The target is a KTSC domain-containing protein from Pluralibacter.

Target sequence: MEIYANKKGTSGVKAYEIEQDSITVYFKNSSVYLYNASHPGSAVVAEMQKLARRGEGLNDYINQHVKADCFVLKR

Starting antibody Fv, with heavy (H:) and light (L:) chains each numbered sequentially: VH: QVQLVQSGAEVKKPGSSVKVSCKASGDISKSYLISWVRQAPGQGLEWMGGILAIIDLINYAPKFQDTVTITADKSTNTVYMEMRSLRSEDTAVYYCASSVRRSYLSVGFDPWGQGTLVTVSS VL: QSALTQPASVSGSPGQSITISCTGTSSVIGFFRFLSWYQQHPGKAPKLMIFDANKRPSGVSNRFSGSKSGNTASLTISGLQVEDEADYYCSSLSSSESGWVFGGGTKLTVL

The two are predicted to dock like this:
């Protein structure tokens, strides 16, 4: 588990976990989502992983390009 | 290696509550998902909920969301499970268990506590 | 209907191989890469035998192996021993339950 750097200070993302074909995103509101090759797909997951490691742009990318195409681990 | 030690067996009346403790050796209760799993006599395992204290994440199985409260005391490395409005059907062994990784997306439970028998009878 | 279905019992003789199946509904199949297996002897806490579908924890015999294909995960025990007689459970995350679920368990008898 990695703490999201949140370089802009305004992101709702708290933490994340990266695996080969997936990313789990932990939000400040205590929701947890899994994004993988099935939902939303490997190319989108790779971009999410890049943004997560960079520490900015991940939440905006999710809201604009991914939306609800994921697995809900905790609402 | 980390160990989980639970509080002792309890006998309760219907309508009362019980609070079971799970003390971790070391820092496991902060960084690992600590789950509660119950097993009624002669029955299978049932996940009740868990806590990942480092990010203040608590989750409950829908069946238990209204009657169970899971908390952590980070200063004592202890996790608690409190169940309210007990019924005879809640007679079970209650286990705590740690995730194998520092993750909510647990890939297994290891180690397990020794279990706490809670008997609910009138 | 249970999200994970296991046979109620299986049996084998010492030295044989046996397989225990765990069949999932659509709510769990997407998480089978994280599926785990547990052994439970009477009166004891469960013991983790397999995690990540096919990984063994330290101290678990290589006679135990896990696999998955389609909607079914499998635990295979080779070189069956009398001490392997126990209850076995699979477990996975479930999207419909927003948490973990266990299969109903399989009693393994060694004859």
């Amino acid at each position: 588990m990695e703490i999201y750097a949140n370089k802009k200070g305004t992101s709702g993302v708290k933490a994340y976990e990266i695996e080969q074909d997936s990313i789990t995103v932990y939000f400040k509101n205590s929701s947890v989502y899994l994004y993988n090759a099935s939902h939303p797909g490997s190319a989108v997951v790779a971009e999410m992983q890049k943004l997560a490691r960079r520490g900015e742009g991940l939440n905006d990318y999710i809201n604009q390009h991914v939306k609800a195409d994921c697995f809900v681990l905790k609402r | 290696q980390v160990q989980l030690v639970q509080s002792g067996a309890e006998v309760k009346k219907p309508g009362s509550s019980v609070k079971v403790s799970c003390k971790a050796s070391g820092d496991i209760s902060k960084s690992y998902l600590i789950s509660w799993v119950r097993q009624a006599p002669g029955q299978g395992l049932e996940w009740m909920g868990g806590i990942l204290a480092i990010i203040d994440l608590i989750n409950y199985a829908p069946k238990f969301q209204d009657t169970v409260t899971i908390t952590a005391d980070k200063s004592t490395n202890t996790v608690y499970m409190e169940m309210r409005s007990l019924r005879s059907e809640d007679t079970a062994v209650y286990y705590c268990a740690s995730s194998v990784r520092r993750s909510y997306l647990s890939v297994g439970f290891d180690p397990w506590g020794q279990g706490t028998l809670v008997t609910v009878s009138s | 209907q249970s999200a994970l279905t296991q046979p109620a019992s299986v049996s084998g003789s010492p030295g044989q191989s046996i397989t225990i199946s765990c069949t999932g509904t659509s709510s769990v199949i997407g998480f089978f890469r994280f599926l785990s297996w547990y052994q439970q002897h009477p009166g004891k806490a469960p013991k983790l035998m397999i995690f990540d579908a096919n990984k063994r924890p330290s101290g678990v015999s290589n006679r135990f192996s896990g696999s998955k294909s389609g909607n079914t995960a499998s635990l295979t025990i080779s070189g069956l021993q009398v001490e392997d007689e126990a209850d076995y459970y699979c477990s996975s995350l479930s999207s419909s339950e927003s948490g973990w679920v266990f299969g109903g368990g399989t009693k393994l008898t060694v004859l």

The structures and outcomes described here are computational predictions, plausible but not measured or verified by experiment.

The first variant, L:Ile29→Val + L:Arg33→Gly + L:Ser98→Gly, ranks about level with the starting design, which remains the working design. In CDR-L1, position 29 has no lasting target contact, while glycine at 33 gives up a salt bridge to target Glu19. Position 98 in CDR-L3 only grazes target Leu73 with either residue. The salt bridge may be worth little, as is common for charge pairs exposed to water.

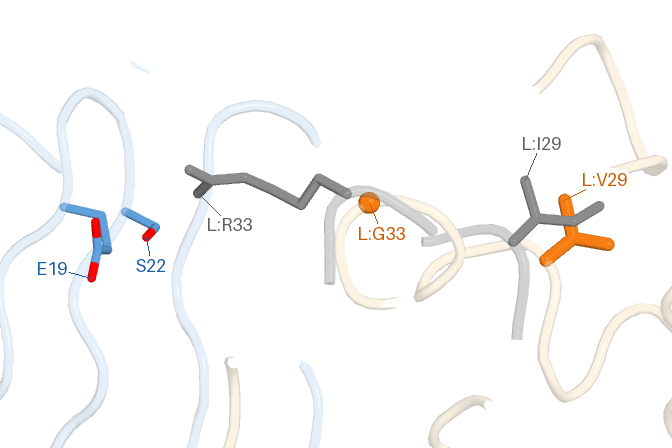
L:Arg33→Gly and L:Ile29→Val with target Glu19 and Ser22, showing old side chains in gray, new ones in orange and target residues in blue. Only one of the repeated predictions is pictured each time, with dashes for its possible hydrogen bonds; the text counts only contacts that most of the models share.

L:Phe34→Ala + L:Gly99→Thr brings a predicted gain and becomes the working design. The phenylalanine brushed target Glu19 and Leu34, and the glycine brushed target Leu73; neither replacement keeps a steady contact. However, L:Leu93 now packs against that Leu73. The benefit may thus be indirect, with the light-chain loops settling closer around a hydrophobic side chain.

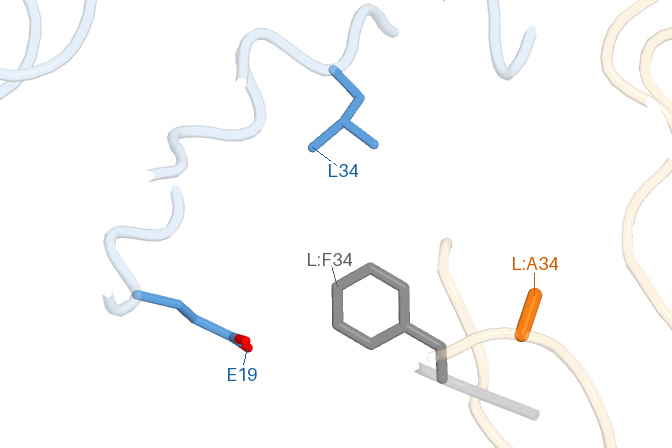
L:Phe34→Ala with target Glu19 and Leu34.

H:Ile55→Gly + H:Ile58→Leu + H:Tyr104→Phe ranks far worse, and the model cannot place the antibody reliably. In the working design, H:Ile55 of CDR-H2 packs against target Met1, Lys14 and Tyr26 and makes a backbone hydrogen bond to Lys14, whereas H:Ile58 only skims target Lys74. H:Tyr104 of CDR-H3 makes a backbone hydrogen bond to target Tyr26 and rests against Tyr26, Leu73 and Lys74. Phenylalanine preserves the ring, so removing the side chain at 55 is the likeliest cause, though it is not isolated.

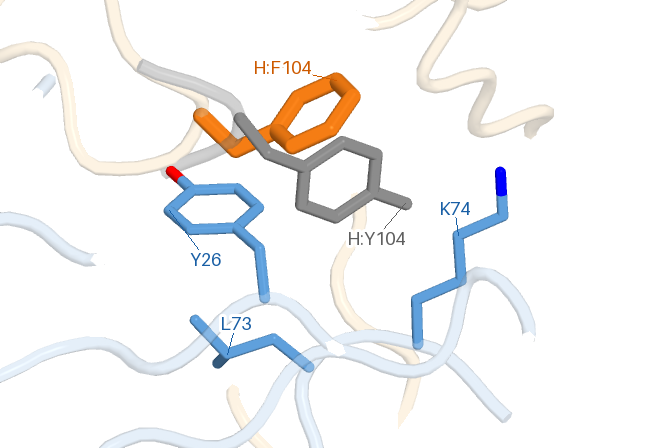
H:Tyr104→Phe with target Tyr26, Leu73 and Lys74.

A large predicted loss follows H:Ile55→Gln + H:Asp56→Ile + H:Tyr104→His, again without a dependable pose. H:Asp56 was only at the fringe, near target Ser30. The other mutations put more polar side chains at both positions that pack around target Tyr26, probably a poor match for its aromatic face.

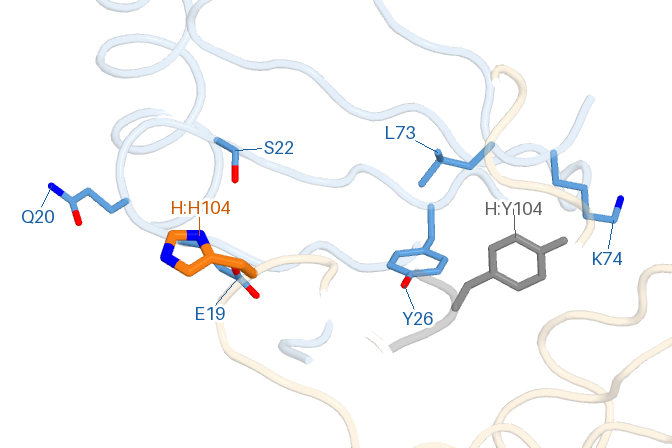
H:Tyr104→His, laid onto the earlier pose, with target Glu19, Tyr26, Leu73 and Lys74.

H:Asp56→Asn + H:Tyr104→Thr + L:Ser96→His is far inferior by the score and yields no trustworthy complex. Here H:Ile55 is intact, and both H:Asp56 and L:Ser96, beside target Arg75, were marginal contacts. Suspicion therefore falls on threonine, which is too short to cover the surface that the tyrosine ring occupied.

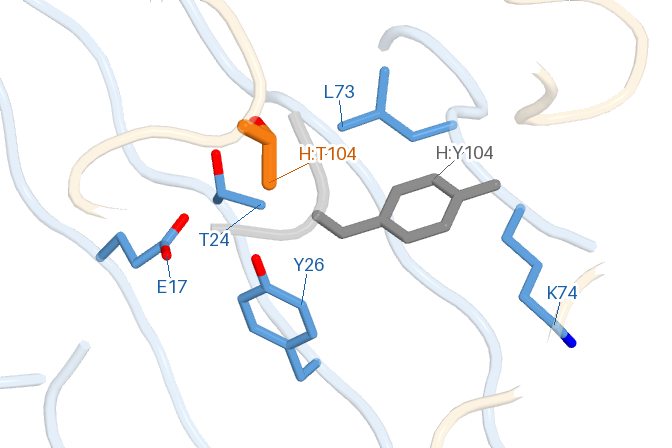
H:Tyr104→Thr, laid onto the earlier pose, with target Tyr26, Leu73 and Lys74.

H:Ile58→Leu + H:Leu105→Pro is predicted to bind worse. Position 58 still skims target Lys74, and proline packs on target Leu73 as leucine did, but nearby H:Ser103 loses its hydrogen bond to target Glu17. Proline restricts the backbone and may reshape CDR-H3, so keeping a residue's own contact need not preserve those of its neighbors.

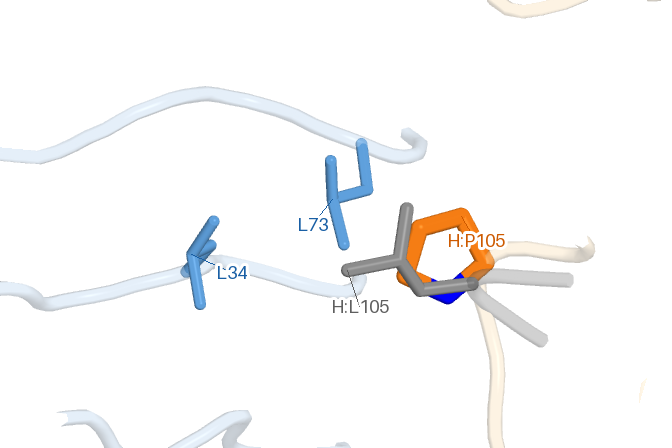
H:Leu105→Pro with target Leu34 and Leu73.

H:Ile58→Leu + H:Tyr104→Leu + L:Arg33→Asn is expected to reduce affinity. Leucine at 104 keeps the backbone hydrogen bond and packs on target Tyr26 and Val32, but no longer on Leu73 or Lys74. The salt bridge to target Glu19 also goes, while H:Leu57 gains contact with target Ser30 and position 58 stays peripheral. A nonpolar side chain at 104 seems able to hold the pose, although leucine lacks the reach of a ring.

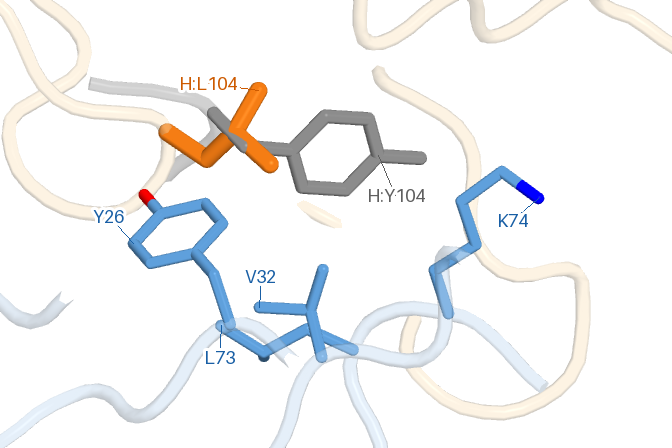
H:Tyr104→Leu with target Tyr26, Val32, Leu73 and Lys74.

With H:Tyr104→Arg + L:Arg33→Lys, the design ranks much worse and its pose becomes uncertain. Lysine keeps the charge that paired with target Glu19, making it the milder change. Arginine at 104 would bring a positive charge onto a largely nonpolar patch beside target Lys74, the more probable difficulty.

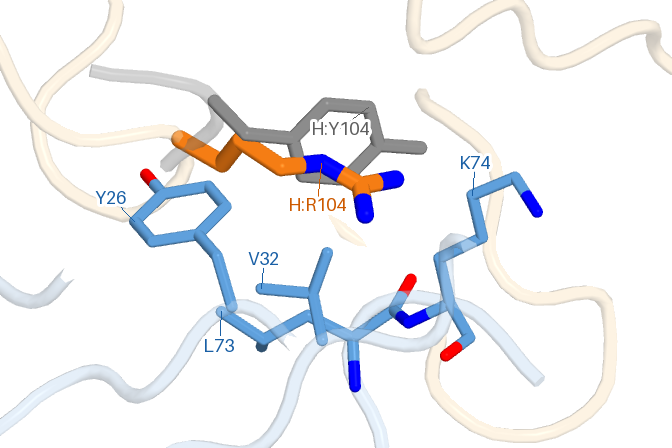
H:Tyr104→Arg, laid onto the earlier pose, with target Tyr26, Val32, Leu73 and Lys74.

H:Tyr104→His + H:Leu105→Tyr gives a large predicted loss, with no reliable placement on the target. Both original residues packed against target Leu73. Histidine is smaller and more polar than tyrosine, and a bulky ring at 105 may crowd the space that leucine filled; either could be responsible.

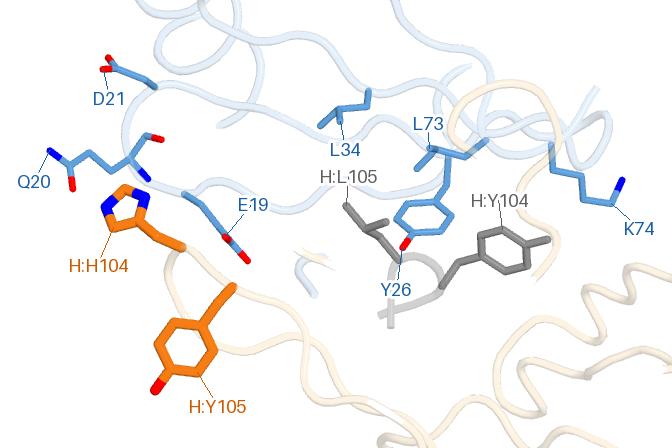
H:Tyr104→His and H:Leu105→Tyr, laid onto the earlier pose, with target Tyr26, Leu34, Leu73 and Lys74.

H:Ile58→Trp + H:Ser103→Tyr is inferior by the score. Even tryptophan at 58 hardly reaches target Lys74. Tyrosine at 103 packs against target Glu17 and bonds to it through the backbone, replacing serine's hydrogen bond. L:Ser98 gains packing on target Lys74, but H:Arg101 loses its salt bridge to target Glu19. The added bulk may shift the loops without improving their fit.

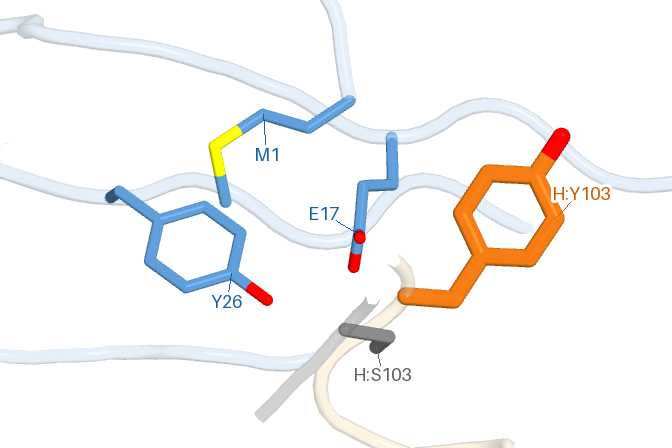
H:Ser103→Tyr with target Met1, Glu17 and Tyr26.

H:Tyr104→Phe + L:Ser98→Gly leaves predicted binding essentially unchanged, so the working design stays. Phenylalanine retains the tyrosine's contacts and adds target Val32, suggesting that the ring matters more than its hydroxyl. L:Gly98, replacing a loosely touching serine, forms a main-chain hydrogen bond with target Leu73. L:Ser96 bonds likewise with target Val72 and Leu73, and H:Leu57 meets target Ser30. These extra contacts bring no net benefit, for reasons that are not evident.

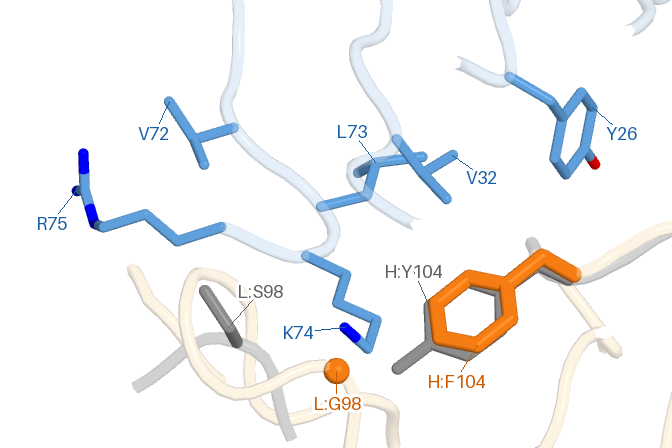
H:Tyr104→Phe and L:Ser98→Gly with target Tyr26, Val32 and Val72 through Arg75.

H:Leu52→Ile + L:Phe32→Leu + L:Ser95→Arg is expected to enhance affinity and is carried forward. Position 52 still lightly touches target Met1 and Tyr26, and L:Leu32, like its predecessor, has no steady contact. In CDR-L3, L:Ser95 only grazed target Val72 and Arg75, whereas arginine packs on Leu73, presumably through its hydrocarbon stem. L:Ser98 now packs on target Lys74 and hydrogen-bonds to the backbone of Arg75.

In the heavy chain, the backbone bond of H:Tyr104 moves to target Glu17, while H:Ser103 loses its bond to that residue and H:Arg101 its salt bridge. A closer fit of CDR-L3 plausibly outweighs these losses, although no single mutation can be credited.

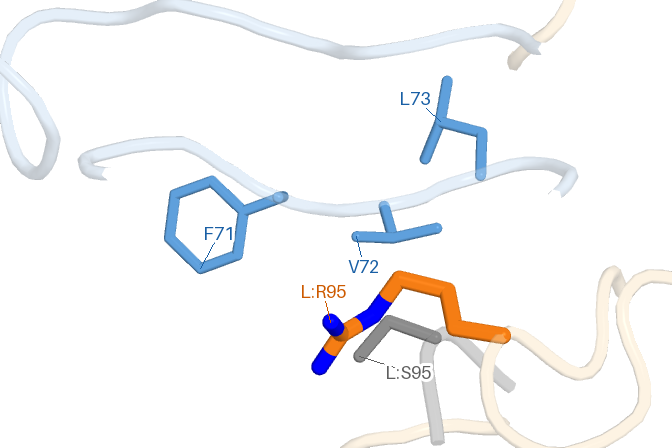
L:Ser95→Arg with target Phe71, Val72 and Leu73.

H:Leu57→Tyr + L:Arg33→Tyr + L:Ser98→Met is predicted to bind far worse. H:Leu57 packed against target Tyr26, Ser30 and Lys74, but tyrosine only brushes Val32 and Lys74. Methionine trades the contacts of L:Ser98 for packing on target Leu73, and the Glu19 salt bridge disappears. H:Asn59 also parts from target Lys74, and H:Tyr104 from target Tyr26 and Val32, suggesting that the larger side chains at 57 and 98 push the antibody out of position.

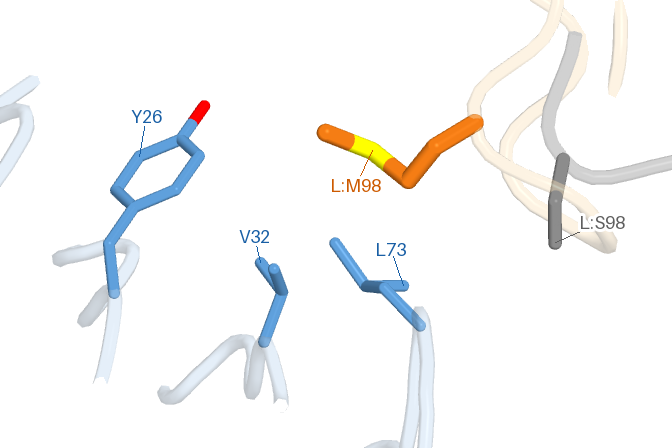
L:Ser98→Met, with the old binder laid onto the new pose, beside target Tyr26, Val32 and Leu73.

The ranking falls sharply with H:Arg101→Ser + L:Leu93→Thr. Neither residue at 101 holds a steady target contact, but L:Leu93 packed on target Leu73 and the smaller, more polar threonine does not. L:Arg95 loses that packing too. The hydrogen bond of L:Ser98 shifts from the backbone of target Arg75 to that of Leu73, and H:Ile52 gains packing on target Met1. Uncovering Leu73 is the simplest explanation, though H:Arg101 might also support its own loop.

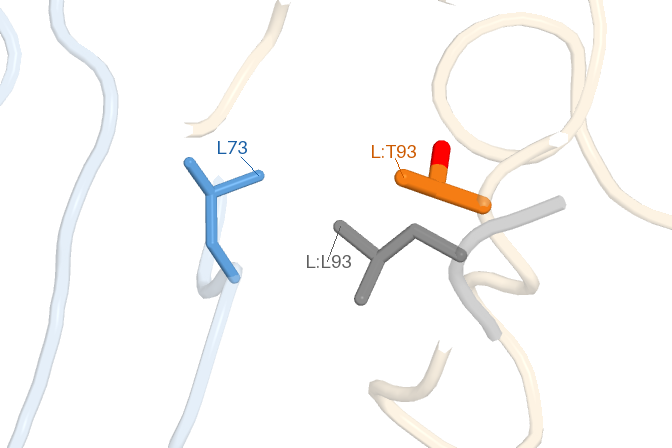
L:Leu93→Thr with target Leu73.

H:Tyr32→Pro + H:Tyr104→Phe produces a predicted loss. Proline in CDR-H1 removes a hydrogen bond to target Tyr26. Phenylalanine keeps the packing at 104, with its backbone bond going to target Tyr26 instead of Glu17. H:Ile52 and H:Arg102 engage target Met1, but H:Leu57 leaves target Lys74 and L:Ser98 loses its bond to target Arg75. Since phenylalanine was tolerated earlier, the rigid proline may be disturbing the fit.

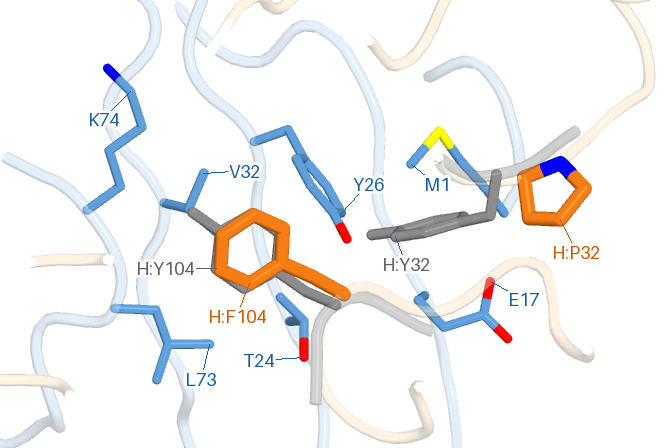
H:Tyr104→Phe and H:Tyr32→Pro with target Met1, Glu17, Tyr26, Val32 and Leu73.

H:Ser31→Gly + H:Tyr32→Asn ranks better and becomes the working design. Asparagine also gives up the hydrogen bond to target Tyr26, so that bond appears dispensable. Glycine lightly touches target Met1, where serine had no steady contact; H:Ile52 packs on Met1, and H:Arg102 forms a main-chain hydrogen bond with it. H:Ser103 regains target Glu17 as H:Tyr104 releases it. Smaller residues in CDR-H1 may make room for the target's N-terminus without the constraint of proline.

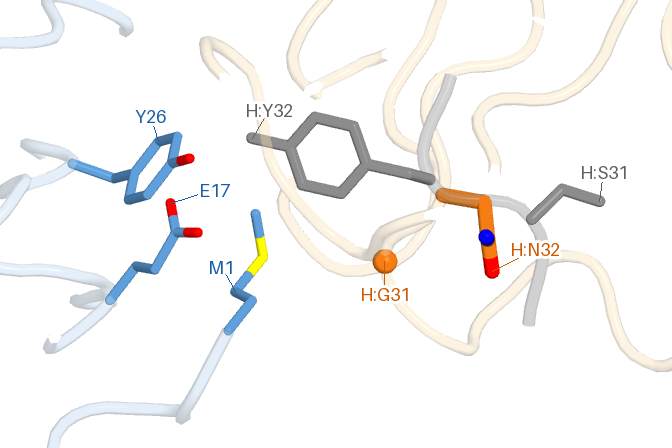
H:Tyr32→Asn and H:Ser31→Gly with target Met1, Glu17 and Tyr26.

This is the best design overall, ranking far better than the start, with a confidently predicted interface. It carries H:Ser31→Gly + H:Tyr32→Asn + H:Leu52→Ile + L:Phe32→Leu + L:Phe34→Ala + L:Ser95→Arg + L:Gly99→Thr.

Final design: VH: QVQLVQSGAEVKKPGSSVKVSCKASGDISKGNLISWVRQAPGQGLEWMGGIIAIIDLINYAPKFQDTVTITADKSTNTVYMEMRSLRSEDTAVYYCASSVRRSYLSVGFDPWGQGTLVTVSS VL: QSALTQPASVSGSPGQSITISCTGTSSVIGFLRALSWYQQHPGKAPKLMIFDANKRPSGVSNRFSGSKSGNTASLTISGLQVEDEADYYCSSLSRSESTWVFGGGTKLTVL

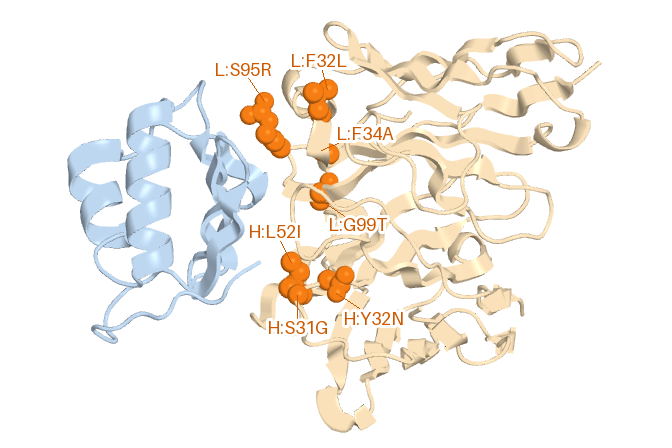
The final complex, with the target in pale blue, the binder in pale orange and side chains that differ from the start as orange spheres.

The predictions favor a binder that covers the nonpolar face of the target's strands. Target Leu73 is surrounded by H:Tyr104, H:Leu105, L:Phe31, L:Leu93 and the stem of L:Arg95. Position H:104 also covers target Tyr26, Val32 and Lys74 and is best filled by tyrosine or phenylalanine. H:Ile52, H:Ile54 and H:Ile55 supply aliphatic packing around target Met1, Ile3, Lys14 and Tyr26, while H:Leu57 and H:Asn59 lie against Lys74.

At the edges, the model favors small residues: glycine and asparagine in CDR-H1, alanine at L:34, and serines at H:103 and L:98 that hydrogen-bond to target Glu17 and the Arg75 backbone. Salt bridges to target Glu19 appear secondary. Judging from variants that all combine mutations, the changes to avoid are polar or charged replacements at H:104, loss of hydrophobic bulk at H:55 or L:93, prolines at H:32 or H:105, and larger side chains at H:57, H:103, H:105 or L:98.